Designing a minibinder for a Bacillaceae nicotinate-nucleotide adenylyltransferase

This site asks one small protein to handle two kinds of chemistry. Part of its surface is built from aromatic and aliphatic side chains, which favor shelter from water, while another part mixes arginines with acidic residues, placing opposite charges close together. The site belongs to a probable nicotinate-nucleotide adenylyltransferase from Bacillaceae, and the binder is a helical protein of 94 residues whose second helix provides most of the starting contacts.

Target sequence: MSERIGLFGGTFDPPHLAHLIMAEEAKNALNLDEVWFIPVHTPPHKQRENMISGEERLMLVEAAIEDNAGFRTSSVEIERGGPSYTIDTVRYFKQQAPETEFFFLIGGDMADQMDKWKDIEKLRRLVEFVFVNRPGYNGYKPSWLTQVEAPTMHVSSSMIRRRLRDGETVRYIVPGNVLKEIERKKLYGQK

Starting binder: SLSVKEEIQQEYAGLFESLANVNEDYESPDAKFIAIIIQMGFLQDAFILLRENYLRGEMSDEEAEELKAELEEYKEKLKEALQELKELDEAANQ

A model of the two together, with the target as the first chain:
């Protein structure tokens, strides 16, 4: 029987509770063996100058998932360097594990999904797309689309970074271990 | 320096450019559907930022209404495009 792996790409700057809810709900609904969190090195379409380093974002994701044995991180995009294109990452994983079923999770901070829609035709041949929740579409669902419903949160990493810059709390929106690391390392304008 | 409204517009400039071409960029209805849903997600993120910055007093009433109106216009374009895909799919399944 083939292993069943969810792929969850994103900037994770920082990771937050909506990311964890999305991954866990997808894992359970689709009986995935694991979900791999894949921080980008450099988003191909993002031009934000104040993004913390790839190693820092990887550390935050590791803190976020520490208590979940079904979640893993992958540093493949950070190690590769340069602009991170999802098609390259998926091809790498399929090459390394041809018998594995990969499920590409779409959701969370939708700004992190910008690069995926330009390669949709190629990606559909390699992975099963999974939409966590159905943001905004009018009851229409193509028969081929796998959808998972999950509790909805109206938060984003951008909102969290602005609150932290202004000295406001993000407790409970950001996992406790992540918040401890943000404070310890004085990330996002912490004093 | 950019206003908060201008910062949001700049962050999502790629989204707004692709919304002008939503009906022209894709070879198949399936690819177009995925693109529309992703673009609606981007738009939701922009509304979240608008709401947060307005409530924090970082945008004037006029700036917030202008950006809200712009975002609502893009939302309607995406809803119309999705409705067209739904109608095409329903016709194909008669």
């Amino acid at each position: 029987m083939s292993e069943r792996i969810g792929l969850f790409g994103g900037t994770f700057d920082p990771p937050h509770l909506a990311h964890l809810i999305m991954a866990e709900e997808a894992k359970n609904a689709l009986n995935l063996d694991e979900v791999w969190f894949i921080p980008v090195h450099t988003p191909p379409h993002k031009q934000r100058e104040n993004m913390i380093s790839g190693e820092e974002r990887l550390m935050l994701v590791e803190a976020a998932i520490e208590d979940n044995a079904g979640f893993r991180t992958s540093s493949v995009e950070i190690e590769r360097g340069g602009p991170s294109y999802t098609i390259d990452t998926v091809r790498y994983f399929k090459q390394q594990a041809p018998e594995t079923e990969f499920f590409f999770l779409i959701g969370g901070d939708m700004a992190d999904q910008m690069d995926k829609w330009k390669d949709i035709e190629k990606l559909r041949r390699l992975v099963e797309f999974v939409f966590v929740n159905r943001p905004g579409y009018n009851g229409y669902k193509p028969s081929w689309l796998t959808q998972v419903e999950a509790p909805t949160m109206h938060v984003s990493s951008s909102m969290i970074r602005r609150r932290l810059r202004d000295g406001e709390t993000v407790r409970y929106i950001v996992p406790g271990n992540v918040l401890k690391e943000i404070e310890r390392k004085k990330l996002y304008g912490q004093k | 320096s950019l206003s908060v409204k201008e910062e949001i517009q700049q962050e999502y400039a790629g989204l707004f450019e692709s919304l002008a071409n939503v009906n022209e960029d894709y070879e198949s209805p399936d690819a177009k559907f995925i693109a529309i849903i992703i673009q609606m997600g981007f738009l939701q993120d922009a509304f979240i930022l608008l709401r947060e910055n307005y409530l924090r007093g970082e945008m004037s009433d006029e700036e917030a209404e202008e950006l809200k109106a712009e975002l609502e216009e893009y939302k309607e374009k995406l809803k119309e495009a999705l409705q067209e895909l739904k109608e095409l799919d329903e016709a194909a399944n008669q």

All structures and binding outcomes here are computational predictions, and none has been measured. Each step makes one change to the parent, meaning the best design so far, and is compared with it. Target residues are always identified as such; the others belong to the binder.

1. Q: What happens when E52->D shortens an acidic side chain in helix 2? A: The modelled interaction gets much stronger. Like the glutamate, D52 rests against the target's M159 and forms a salt bridge with its R163. Elsewhere, E11 gains a salt bridge to target R162 and I48 meets target M159, while I38 loses touch with target M110. Aspartate offers the same charge on a side chain one carbon shorter, which may let the helix settle more snugly against the target. The variant with D52 becomes the parent.

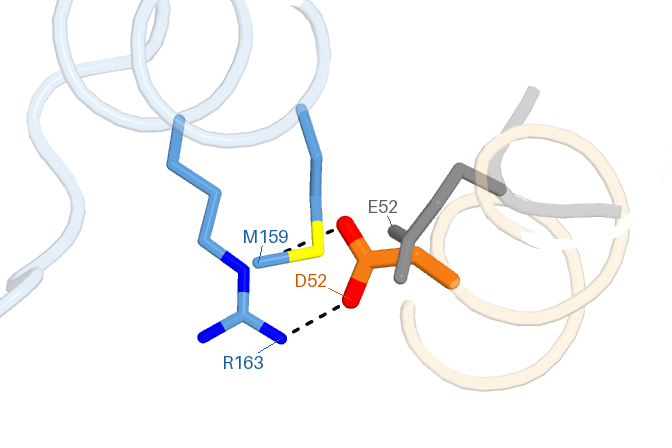
E52->D beside target M159 and R163, with the old side chain in gray, the new one in orange and the target's residues in blue. Each close-up shows one of several predicted models, with close polar atoms joined by dashes; the description keeps to bonds found in a majority of the models.

2. Q: How does the design respond to F42->E, which trades an aromatic ring in helix 2 for an acid? A: It is a far poorer predicted binder. F42 lies against the target's A111 in the parent, but the variant cannot be placed reliably on the target, so there are no new contacts to interpret. Losing a nonpolar contact could matter in this particular parent, although that is only a guess. The parent keeps F42.

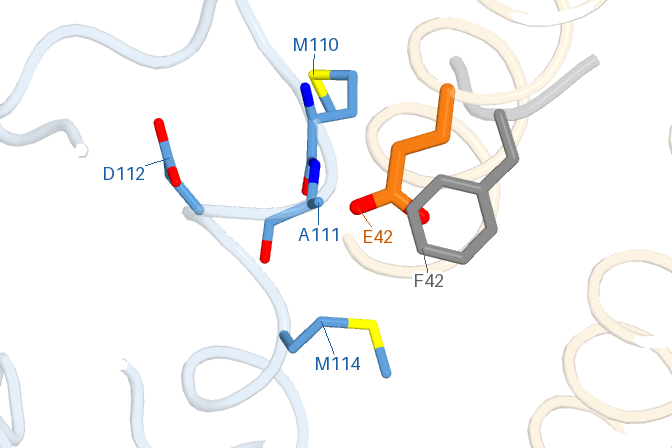
F42->E, with the variant laid onto the parent's pose near target M110, A111, D112 and M114.

3. Q: What comes of E58->K, a charge reversal in the loop after helix 2? A: The variant outperforms the parent in silico. E58 sits close to the target's D166, bringing two negative charges together, whereas K58 forms a salt bridge with the target's E168. The likely benefit is that a repulsion gives way to an attraction at this acidic edge of the site. K58 is carried forward along with D52.

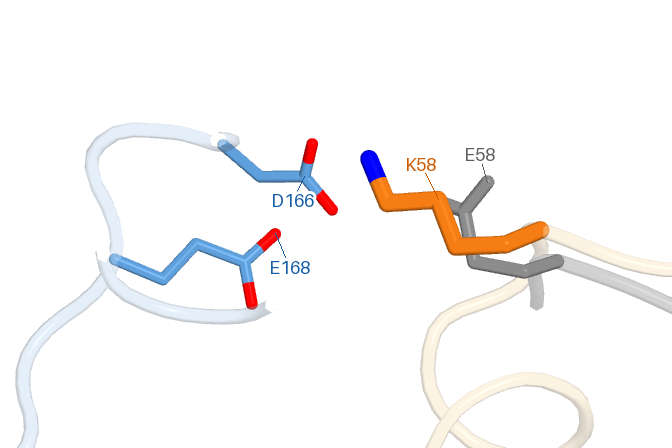
E58->K with target D166 and E168.

4. Q: How does D52->Y fare, placing a large aromatic side chain in helix 2? A: The predicted interaction weakens. Y52 lies against the target's M159, R162, R163 and E168 and hydrogen bonds to its D166 and E168, but the aspartate's salt bridge to target R163 is gone. R56 also loses its bridge to target D166, while K58 switches from target E168 to D166. The wider contact apparently fails to make up for a compact, well-placed charge, and D52 stays.

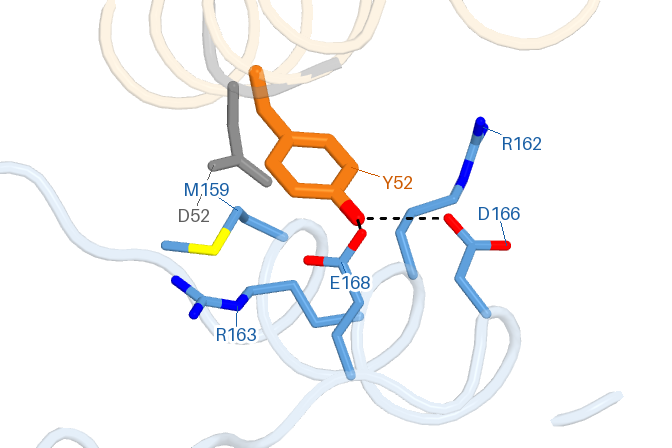
D52->Y among target M159, R162, R163, D166 and E168.

5. Q: Does A91->K, near the end of helix 3, alter the outcome? A: Predicted binding stays about the same. Neither alanine nor lysine makes a lasting contact with the target, so the added charge seems to have no partner. F42 loses its contact with target M110 at no evident cost. The change is not kept.

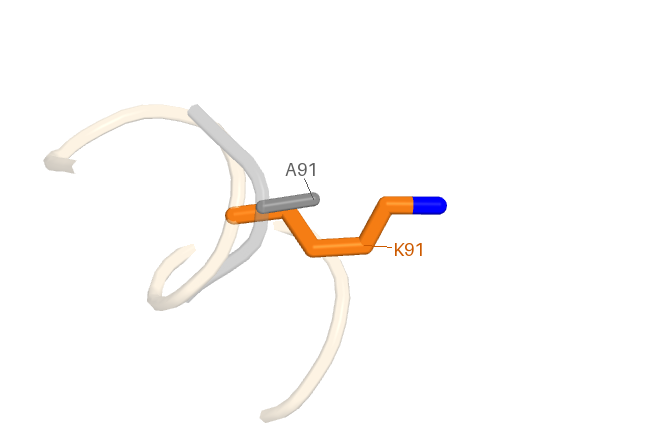
A91->K, with no target residue near enough to be drawn.

6. Q: What is the effect of I37->Q, which puts a polar amide in helix 2? A: The variant runs level with the parent in silico. Both side chains lean on the target's F131, and F42 again loses contact with target M110. Glutamine's methylene groups may supply enough nonpolar surface to stand in for isoleucine against the ring. The parent retains I37.

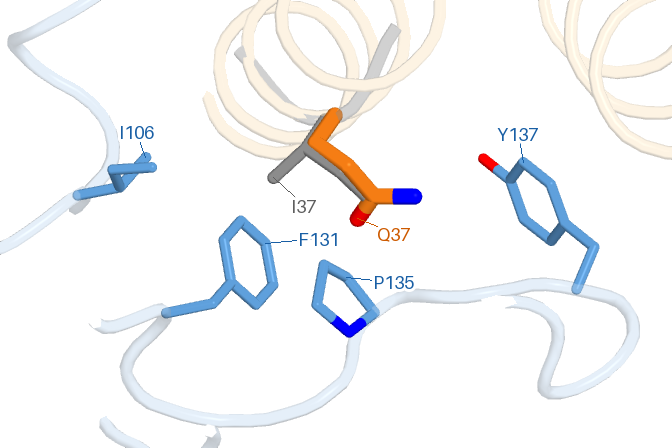
I37->Q near target I106, F131, P135 and Y137.

7. Q: And I38->F, which enlarges the neighboring hydrophobic residue? A: The modelled interaction is essentially unchanged. I38 touches the target's M114, whereas F38 reaches its I106, M110, A111 and W117. Meanwhile, A31 loses contact with target I120. The ring appears to redistribute the packing without improving the overall fit, and I38 remains.

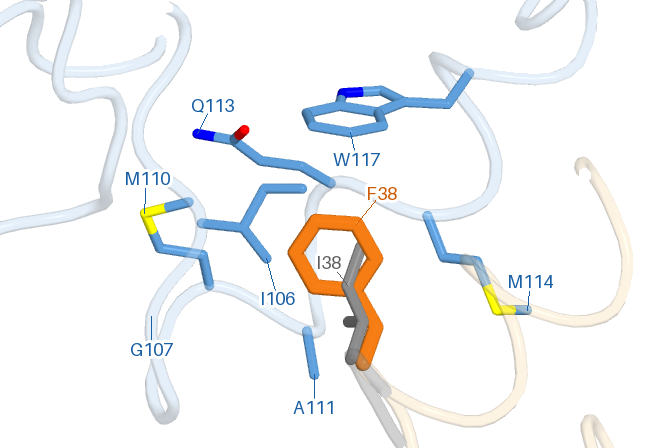
I38->F with target residues including I106, M110, A111, M114 and W117.

8. Q: How does removing a charge from helix 1 with E11->L play out? A: It makes little difference to predicted binding. E11 hydrogen bonds to the target's S158 and forms salt bridges with its R161 and R162, while leucine only grazes target S158. Among other shifts, D30 and I48 gain packing against target R124 and S156 respectively, and D45 is no longer close to the like charge of target D109. These may offset the loss, or the bridges may be worth little in competition with water. E11 is retained.

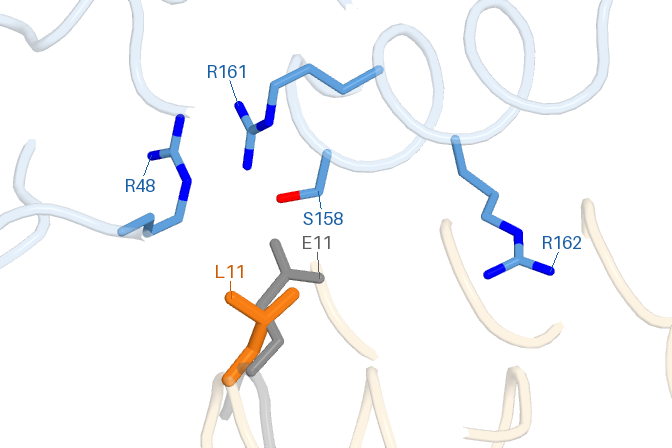
E11->L with target R48, S158, R161 and R162.

9. Q: What does E27->K do, reversing a charge in the loop before helix 2? A: The result is neither a better nor a poorer predicted binder. E27 only brushes the target's W117, and K27 has no consistent contact. Unlike the lysine at position 58, this one finds no acid on the target to pair with, which probably explains the difference. The parent stands.

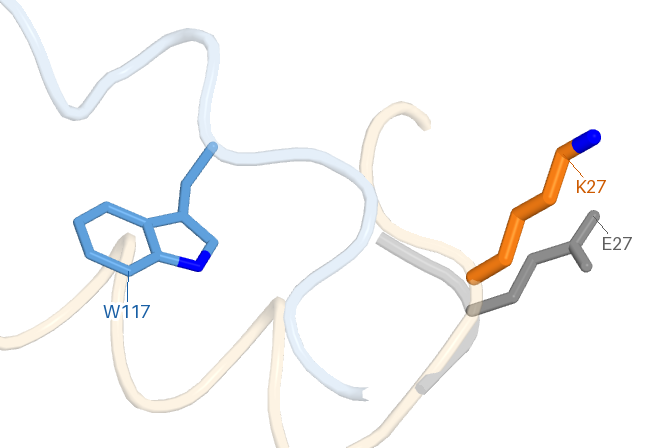
E27->K near target W117.

10. Q: What follows from A31->M, a longer side chain early in helix 2? A: The two designs perform about equally in silico. Alanine contacts the target's I120, and methionine keeps that contact while extending to its M114 and W117. This hydrophobic patch seems to have room for a flexible side chain, but the contacts do not explain why the extra packing brings no gain. A31 stays.

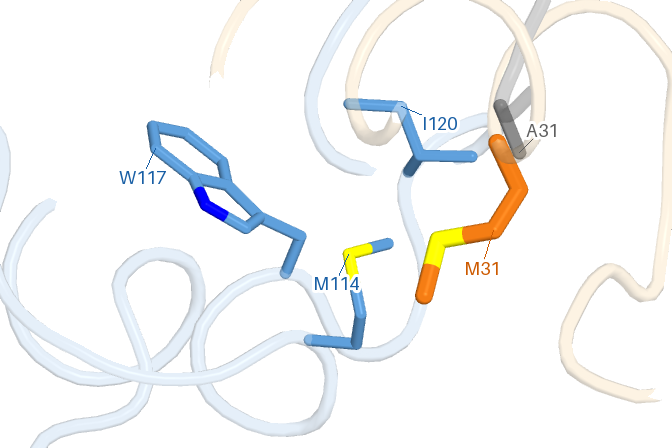
A31->M beside target M114, W117 and I120.

11. Q: How does I8->E, an added acid in helix 1, compare with the parent? A: The computed interaction holds steady. I8 hardly reaches the target's R162, while E8 lies against it and forms a salt bridge, though it also approaches the negative charge of target D166. Both E7 and E11 lose their own bridges to that arginine, so the new acid seems mainly to take over a partner already in use. The change is set aside.

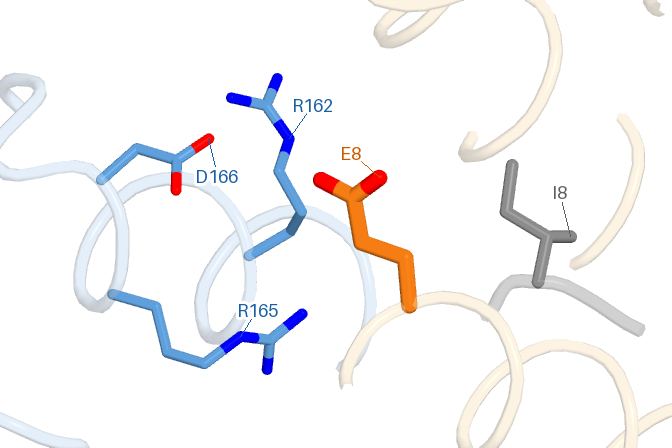
I8->E, with the old binder laid onto the new pose near target R162, R165 and D166.

12. Q: What if R56->Y replaces a positive charge late in helix 2 with an aromatic ring? A: The variant is a comparable predicted binder. Tyrosine preserves the packing against the target's R163 and E168. It gives up salt bridges to target D166 and E168, but also removes a positive charge from beside target R163. In addition, the target's R162 exchanges its bridges with E7 and E11 for contacts with D52 and N53. Gains and losses plausibly cancel, and R56 is kept.

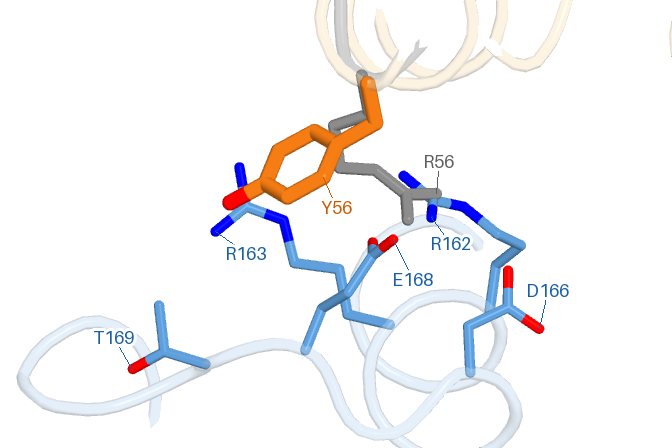
R56->Y among target R162, R163, D166, E168 and T169.

13. Q: Where does Y26->F, removing a hydroxyl from the first loop, leave the design? A: It roughly matches the parent in silico. Y26 has no persistent target contact in this parent, whereas F26 settles against the target's W117. A35 also meets that tryptophan, and E27 reaches target K118. Why these additions yield no advantage is unclear from the contacts. The parent keeps Y26.

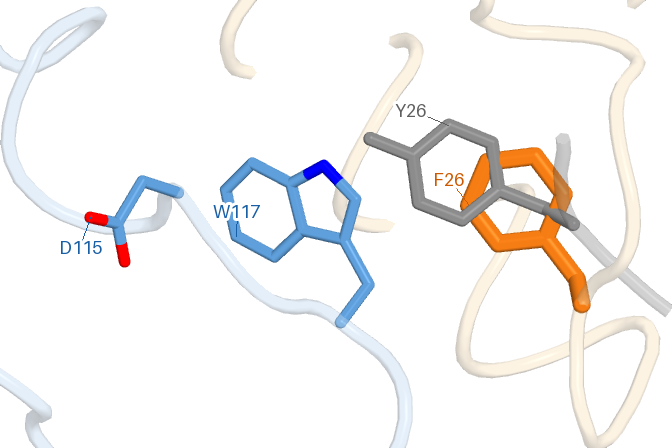
Y26->F with target D115 and W117.

14. Q: What results from D89->I, exchanging an acid for a branched hydrophobic residue in helix 3? A: Modelled binding is much as before. Both side chains rest on the target's Y140, and S28 gains a contact with target E121. Position 89 appears able to touch the ring with either kind of chemistry. D89 remains in place.

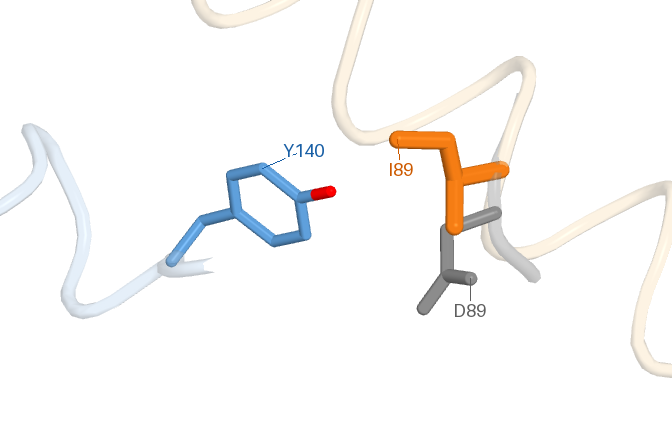
D89->I beside target Y140.

15. Q: How does F42->E in helix 2 fare on the present parent? A: The modelled interaction gets stronger. F42 contacts the target's M110 and A111, E42 keeps only the latter contact, and E11 loses its hydrogen bond to target S158. These contacts do not account for the gain. The same change underperforms badly in silico in step 2, where the parent differs only in having E58 in place of K58. Its effect therefore seems to depend on the rest of the binder, perhaps on overall charge, though uncertainty in the earlier pose may also play a part. E42 joins D52 and K58 in the new parent.

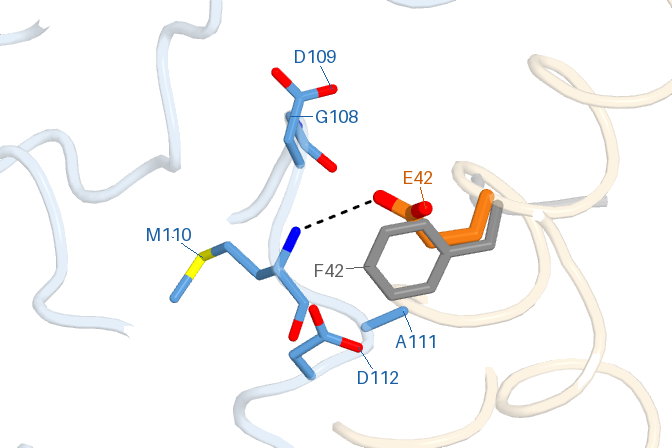
F42->E near target G108, D109, M110, A111 and D112.

16. Q: What happens when L82->A trims a side chain in helix 3? A: The variant underperforms the parent by a wide margin in silico. L82 lies against the target's Y140, but with alanine the binder adopts a different pose, in which A82 merely skims target Q113. The leucine's bulk probably helps seat helix 3 on the tyrosine, and it may also support the binder's own fold. L82 is retained.

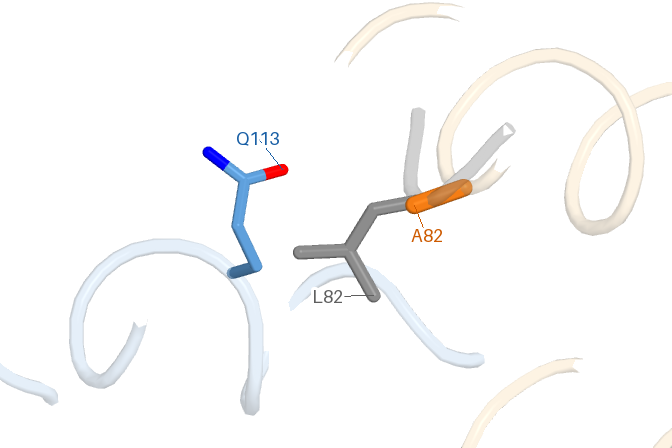
L82->A, with the old binder laid onto the new pose near target Q113.

The best design of the series is the one from step 15, carrying E52->D, E58->K and F42->E. It is a far better predicted binder than the start, and its interface is modelled with confidence.

Final binder: SLSVKEEIQQEYAGLFESLANVNEDYESPDAKFIAIIIQMGELQDAFILLRDNYLRGKMSDEEAEELKAELEEYKEKLKEALQELKELDEAANQ

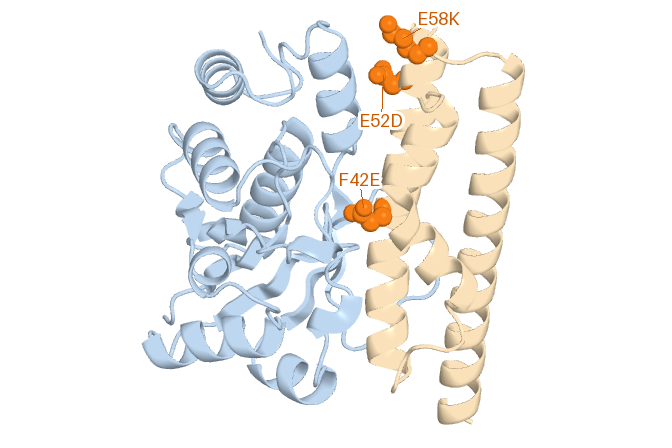
The whole final complex, with the target in pale blue, the binder in pale orange and the side chains that differ from the start as orange spheres.

On the nonpolar part of the site, the predictions favor a hydrophobic face on helix 2. In the final model, F33 and I34 cover a patch that includes the target's W117, F129, Y140 and W144, with I37 and I38 alongside and D30 paired with target R124. Helix 3 also meets target Y140, and leucine is strongly preferred to alanine at position 82. Extra bulk at 31 or 38 brings no predicted benefit, and the single changes at 8, 11, 26, 27, 37, 56, 89 and 91 are likewise neutral.

On the charged part, where I48 and L49 rest on the target's M159, the predictions favor a short acid at 52 facing target R163 and a lysine at 58 facing target E168. Glutamate at 42 is favored only in the design that already has K58. The choices they discourage are a longer acid or a tyrosine at 52, an acid at 58 beside target D166, and cutting L82 back to alanine.